The target is the ATP synthase F1 complex delta/epsilon subunit N-terminal domain-containing protein from the Patescibacteria group.

Target sequence: MNSFHLVIASVGETRFDGPAVSATLPTTGGEITILAHHEPLVATLKKGTITVREHTAPSDGGPASAGKEFSIENGVLEISGNRAVVLL

Starting minibinder sequence: NNLDNLTPFRFAHAGVVLDVELTPDQVAEIDRFVAELRRIPREADDTNSEEYRGKIDDVMRRIMAFLLQ

Here is the predicted structure of the unmutated complex.
């Protein structure tokens, strides 16, 4: 399985909770893309868009599927143990 | 001892990026800070987003201070 568990939450609301194959996030240290088994990380997020892909792109040359997009103003990302948690 | 059991860790906050290797004791401390972060949305009054964000920022500043000491 080439996926990790992703949670995106703010106070009182869970925006995403499930498996993901990639997530692209705007950190204050630059935009990053995380995949399964990413090294441990804690980072502040800046205003931008989190893009989450739940499935691999088709290998047959079909159009790349759009990921789920989450507009954010700020937040924190923590990664450990093949799990990523975003606190908005 | 430290060289045999180091965990790579990246921290980014307030325009600072730190790429460090943590000892097991440091990983335990980071895990405690992470647990603090994860409790904030469950324990916060959801009618006061400024307090919520202030609590998150406070933990992030304490992590940075821990890593820079």
């Amino acid at each position: 399985m080439n996926s990790f568990h992703l949670v995106i939450a703010s106070v009182g609301e869970t925006r995403f909770d499930g498996p993901a194959v990639s997530a692209t996030l705007p950190t204050t240290g630059g935009e990053i893309t995380i995949l399964a088994h990413h090294e441990p990380l804690v980072a502040t997020l800046k205003k931008g868009t989190i893009t989450v892909r739940e499935h691999t792109a088709p290998s047959d040359g079909g159009p790349a599927s759009a990921g789920k997009e989450f507009s954010i103003e700020n937040g924190v990302l923590e990664i450990s143990g093949n799990r990523a948690v975003v606190l908005l | 001892n430290n060289l045999d059991n180091l965990t790579p860790f990246r921290f980014a906050h307030a325009g600072v990026v730190l790429d460090v290797e943590l000892t097991p004791d440091q990983v335990a401390e980071i895990d405690r800070f992470v647990a603090e972060l994860r409790r904030i949305p469950r324990e916060a009054d959801d009618t006061n987003s400024e307090e919520y964000r202030g609590k998150i920022d406070d933990v992030m500043r304490r992590i940075m201070a821990f890593l820079l000491q």

All structures and outcomes here are computed by structure prediction, and none comes from a binding measurement.

## Trial 1: F9R

The starting design is the first reference. Its Phe9, in the first strand, rests against target Pro40, Leu41 and Val42. With arginine here, predicted affinity decreases sharply. The variant has no reliable placement on the target, so its contacts cannot be read. A charged, flexible side chain is probably a poor substitute for an aromatic ring on this nonpolar patch.

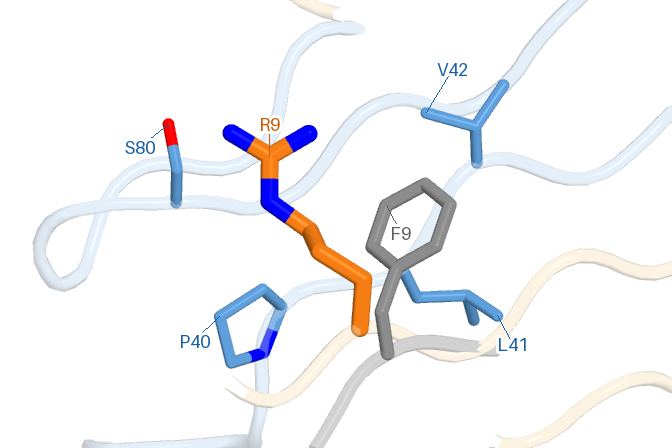
F9R beside target Pro40, Leu41 and Val42, with the old side chain in gray, the new one in orange and target residues in blue. Throughout, dashed lines are the polar contacts of just the one model drawn; the text follows the consensus of the predictions, so the two can differ.

## Trial 2: M60S

Binder Met60 reaches from the second helix to target Val42, Ala43, Thr44 and Val76. The modelled interaction gets weaker with serine, and the binder's position becomes uncertain. Serine is short and polar, and likely leaves bare the largely nonpolar surface that methionine covers.

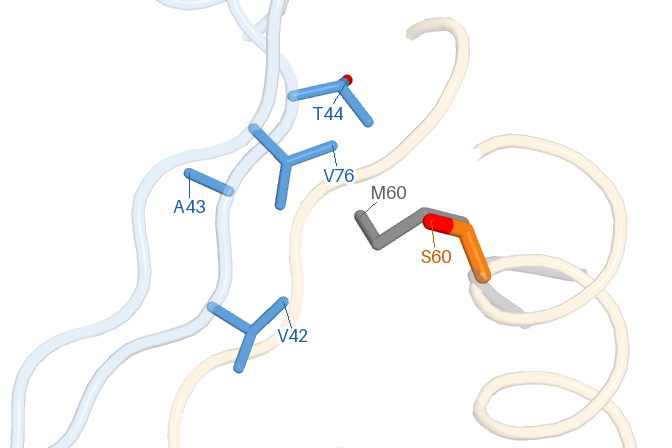
M60S with target Val42, Ala43, Thr44 and Val76.

## Trial 3: I56V

Ile56, also in the binder's second helix, touches target Val76. Shortening it to valine is predicted to be deleterious, and no dependable complex emerges. Reduced reach toward Val76 may matter in the starting design, although there are no new contacts to confirm this.

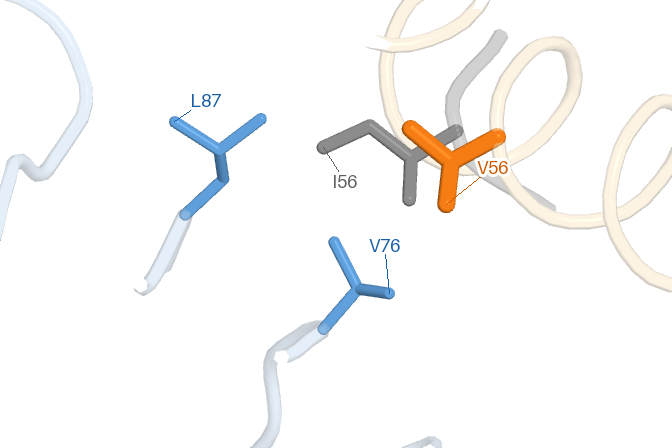
I56V near target Val76 and Leu87.

## Trial 4: T47P

Thr47 lies in a binder loop and has no consistent contact with the target. The swap to proline is predicted to be neutral. The new ring lies against target Val11, but this contact apparently adds too little to matter, and the starting design remains the reference.

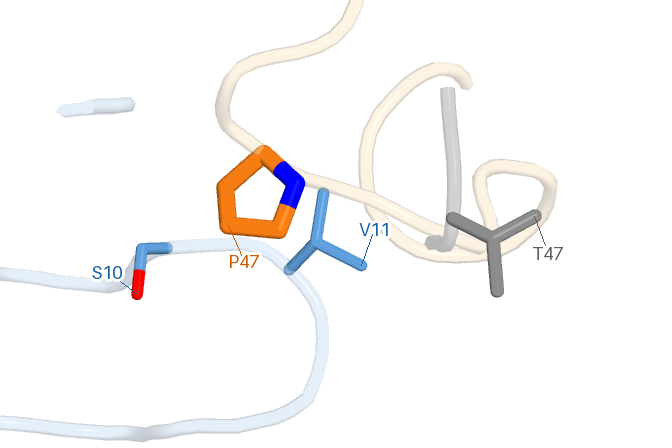
T47P near target Ser10 and Val11, with the earlier binder superposed on the variant's pose.

## Trial 5: F11E

Phe11, in the binder's first strand, leans on target Val42. Glutamate at this position is computed to be strongly unfavorable, leaving the binding mode unresolved. A carboxylate is costly to bury against valine, and losing the ring may also disturb the binder's own packing.

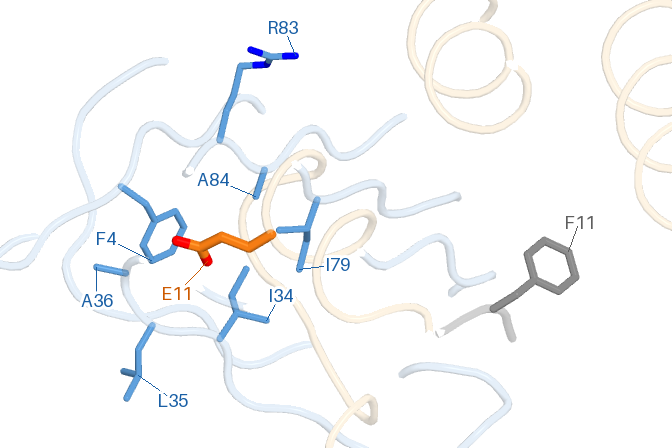
F11E superposed on the reference pose, with target residues including Phe4, Ile34, Leu35 and Ile79.

## Trial 6: R53L

Arg53, in the binder's second helix, forms a hydrogen bond with target Asn74. Predicted affinity increases with leucine, and this variant becomes the reference.

Leu53 packs against Asn74 in place of the hydrogen bond. Elsewhere, binder His13 gains packing with target Thr44, while binder Phe11 and Met60 lose touch with target Val42 and Val76, respectively. Leucine may cover this spot at a lower cost in flexibility and desolvation than arginine does.

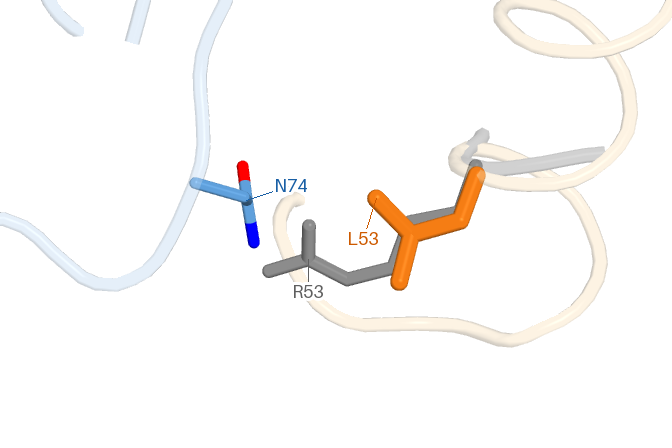
R53L beside target Asn74, with the earlier binder overlaid on the variant's pose.

## Trial 7: P41A

Binder Pro41 sits in the first helix without a lasting target contact. When it becomes alanine, the modelled interface improves greatly, and the swap joins R53L in the reference.

Ala41 touches target Leu87. Hydrogen bonds involving the backbone also appear between binder Ala14 and target Thr28, and between binder Thr47 and target Asn74. Proline lacks the amide hydrogen used in helical hydrogen bonding, so alanine plausibly relaxes the helix and lets the whole binder seat more closely.

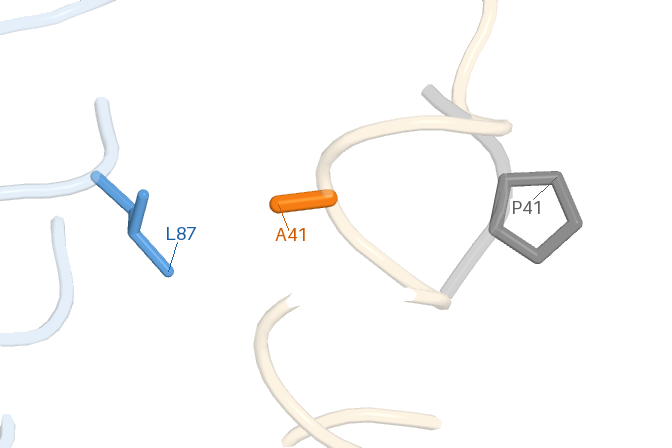
P41A beside target Leu87, with the earlier binder superposed on the variant's pose.

## Trial 8: A12R

Binder Ala12 pairs its backbone with those of target Val42 and Thr44, strand to strand, and touches target Ala43. The swap to arginine is predicted to be highly deleterious. The complex is too uncertain to show new contacts, but a long, charged side chain probably fits badly in these mostly nonpolar surroundings.

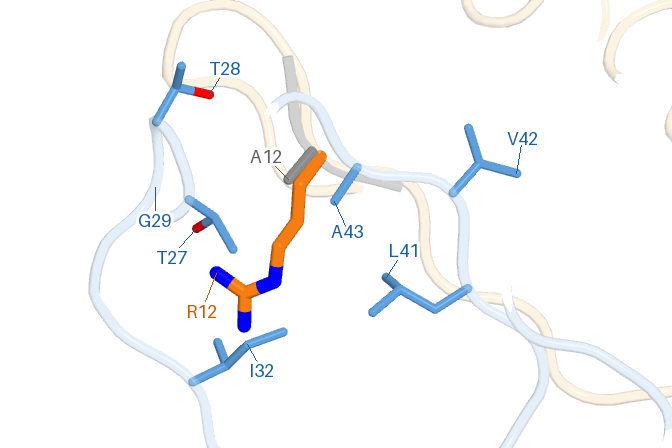
A12R among target Thr27, Ile32, Leu41, Val42 and Ala43.

## Trial 9: A12I

The same Ala12, backbone-bonded to target Val42 and Thr44 and lying against Ala43, now becomes isoleucine. The modelled interaction gets stronger, making A12I/P41A/R53L the reference.

Ile12 keeps those contacts and also reaches target Thr27 and Leu41. Binder Gly15 gains a backbone hydrogen bond with target Thr28, while binder Val17 loses contact with target Gly29. The site appears to have room for more than a methyl group, and isoleucine offers nonpolar bulk with a branched shape that suits a strand.

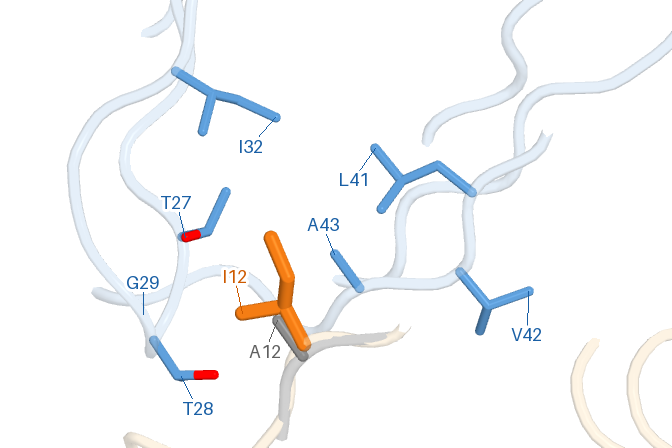
A12I among target Thr27, Ile32, Leu41, Val42 and Ala43.

## Trial 10: H13D

His13, in the binder's first strand, both hydrogen-bonds to target Thr44 and packs against it. With aspartate, the modelled interface deteriorates severely and the binder finds no trustworthy position. The shorter side chain may be unable to reproduce the ring's contacts, and it brings a negative charge and a low preference for strands.

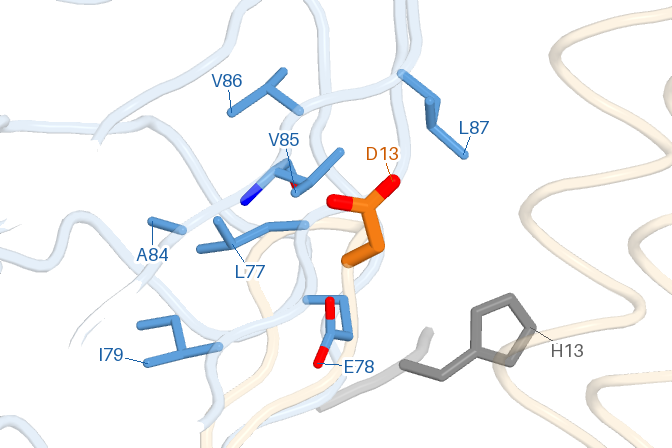
H13D overlaid on the reference pose, with target residues including Leu77, Glu78, Val85 and Leu87.

## Trial 11: T23N

Binder Thr23 occupies a loop and makes no regular contact with the target. Asparagine leaves predicted affinity essentially unchanged and is not carried forward. Asn23 does not engage the target either, which likely explains the tolerance. Binder Arg38 is no longer close to the like-charged target Arg83, with no evident benefit.

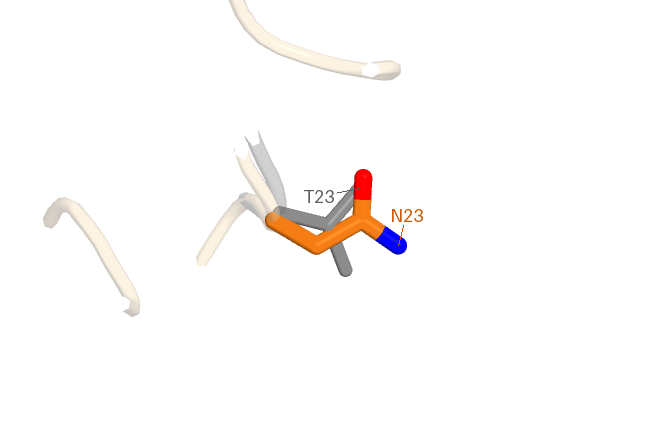
T23N, with no target residue near enough to draw.

## Trial 12: V34A

Val34, in the binder's first helix, lies against target Glu78. Trimming it to alanine is computed to be neutral, so the reference stands. Ala34 only grazes Glu78, and binder Arg38 again loses its proximity to target Arg83. The valine contact may contribute little, or the two changes may offset each other.

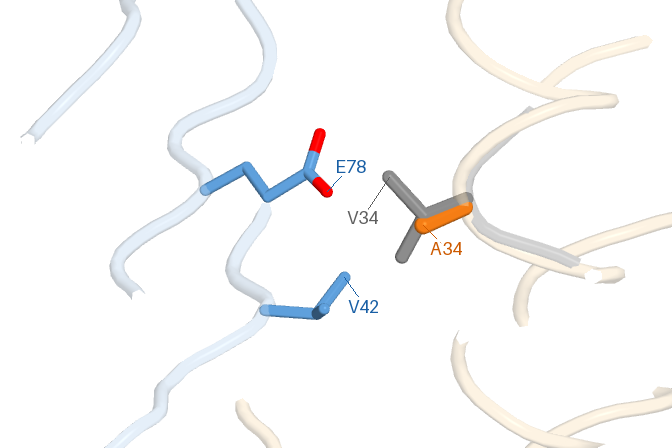
V34A with target Val42 and Glu78.

## Trial 13: R38I

From the first helix, binder Arg38 forms a salt bridge with target Glu78, touches target Leu87 and sits near the positive charge of target Arg83. The modelled interaction is about as strong with isoleucine, and the swap is not kept. Ile38 retains only the Leu87 contact. Losing an attraction and a repulsion together may roughly cancel out.

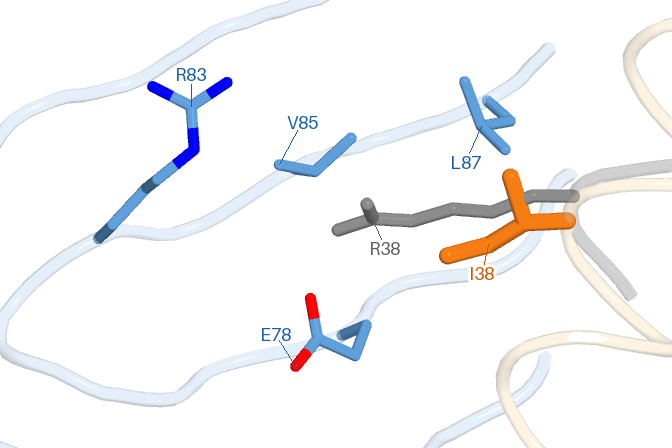
R38I with target Glu78, Arg83, Val85 and Leu87.

## Trial 14: R10I

In the reference, Arg10 of the binder's first strand makes a salt bridge with target Glu39. It also rests on target Leu41 and pairs its backbone with target Pro40 and Val42. Predicted affinity decreases steeply with isoleucine, and no credible binding geometry remains. Isoleucine could in principle make the same backbone bonds, so the loss probably reflects arginine's charge or its long, slender reach.

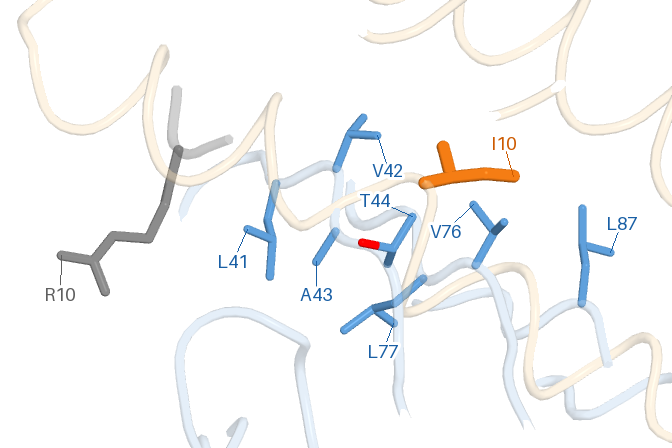
R10I superposed on the reference pose, with target residues including Leu41, Val42, Ala43 and Thr44.

## Trial 15: N48Q

Binder Asn48 hydrogen-bonds from a loop to target Asn74. Lengthening it to glutamine leaves the modelled interface about as good as before, and the reference keeps asparagine. Gln48 lies against target Glu73 instead, suggesting that the hydrogen bond is dispensable or that the new contact compensates.

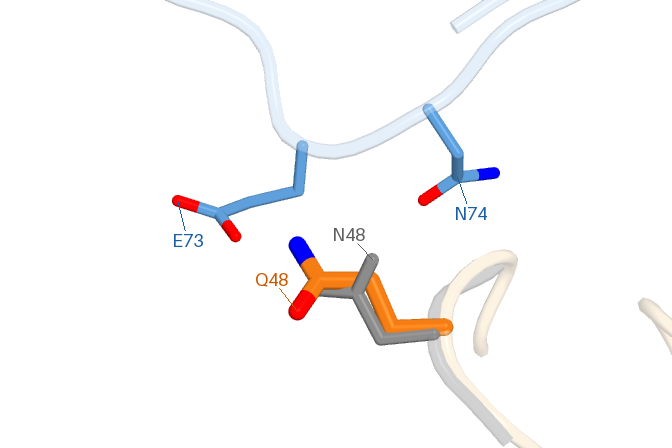
N48Q beside target Glu73 and Asn74.

## Trial 16: I56V

Binder Ile56 still touches target Val76, and valine is now tried in the A12I/P41A/R53L background. Here the swap is predicted to be neutral and is not adopted. Val56 makes only glancing contact with target Thr44 and Val76. The same swap is computed to be unfavorable in the starting design, so contacts gained since then may make the binder less dependent on this one.

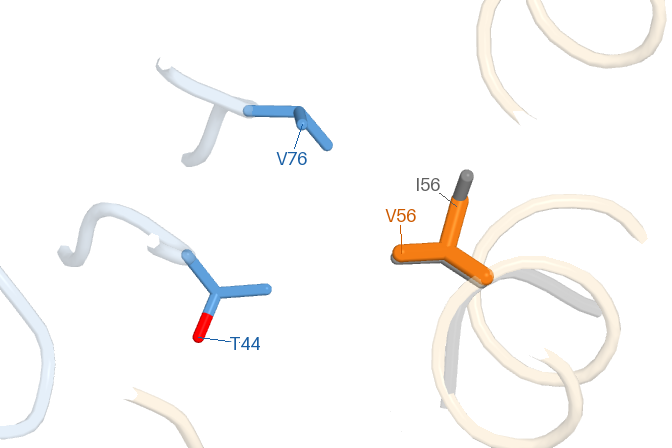
I56V near target Thr44 and Val76.

## Trial 17: N48L

Leucine replaces binder Asn48, the loop residue that hydrogen-bonds to target Asn74. Predicted affinity holds roughly level, and the reference is unchanged. Like glutamine, Leu48 settles against target Glu73. Polar and nonpolar replacements fare alike, which suggests that this position places little demand on side-chain chemistry.

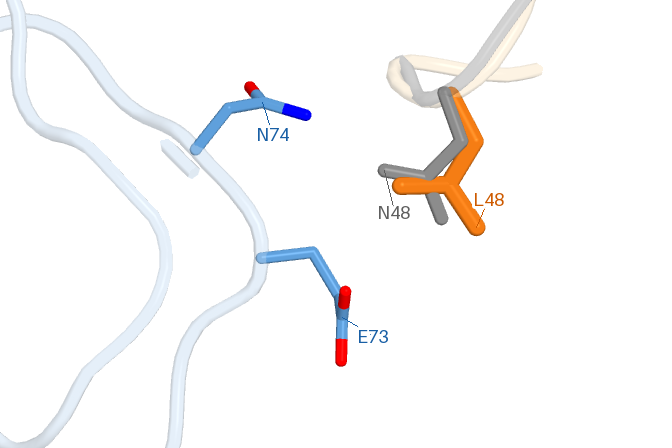
N48L beside target Glu73 and Asn74.

## Trial 18: R10V

Valine takes the place of binder Arg10, which pairs with the charge of target Glu39 and runs along target Pro40, Leu41 and Val42. The modelled interaction gets much weaker, and the binder cannot be placed with confidence. As with isoleucine, a strand-favoring nonpolar residue seems unable to replace what the long, positive side chain provides.

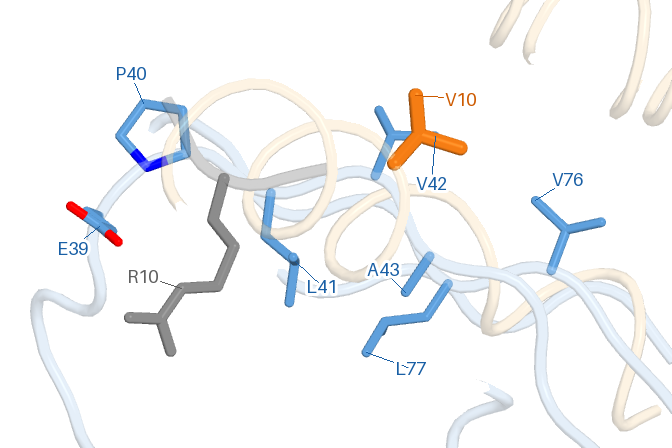
R10V overlaid on the reference pose, with target residues including Glu39, Pro40, Leu41 and Val42.

## Trial 19: L3N

Leu3, in the binder's N-terminal loop, has no persistent target contact. Asparagine is computed to be neutral and is not retained. Asn3 also stays free of the target, so the change in polarity probably has little bearing on the interface.

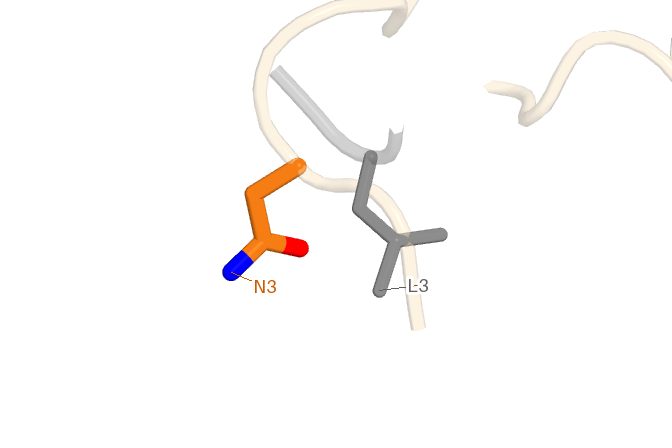
L3N, with no target residue within drawing range.

## The resulting design

The best design of the series is A12I/P41A/R53L. Its predicted affinity is far above that of the starting design, and its interface is modelled with confidence.

Final sequence: NNLDNLTPFRFIHAGVVLDVELTPDQVAEIDRFVAELRRIAREADDTNSEEYLGKIDDVMRRIMAFLLQ

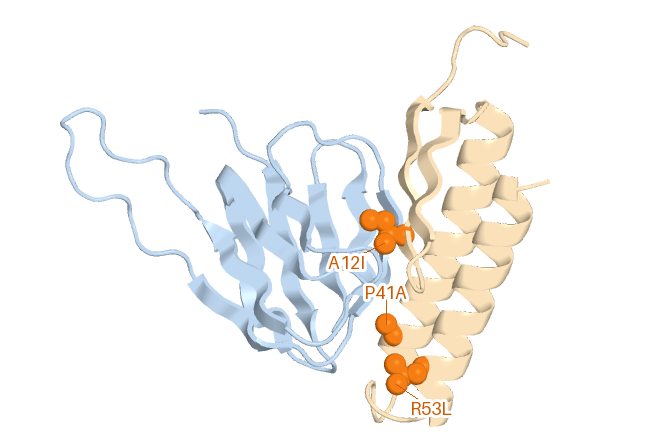
The whole final complex, with the target in pale blue, the binder in pale orange and the side chains changed by A12I/P41A/R53L as orange spheres.

## What the target wants from a binder

The predictions favor a binder strand that pairs its backbone with the target from Pro40 to Thr44. Along that binder strand, they favor aromatic Phe9 on the nonpolar patch, long and positive Arg10 near target Glu39, and His13 against target Thr44. Binder position 12 does best with nonpolar isoleucine, which reaches target Thr27 and Leu41. Binder Phe11 is much preferred to glutamate in the starting design, though it has no steady target contact in the final one.

On the binder's helices, the models favor nonpolar side chains: Met60 across target Val42 to Thr44, Leu53 against target Asn74, and small, helix-compatible Ala41 at target Leu87. Binder Ile56 is the safer choice beside target Val76, since tolerance of valine depends on the background. Binder positions 3, 23, 34, 38, 47 and 48 accept the swaps tried with little predicted effect.

The changes to avoid in the binder, according to these predictions, are arginine at 9 or 12, an acidic residue at 11 or 13, a branched nonpolar residue at 10, a short polar one at 60, and proline at 41.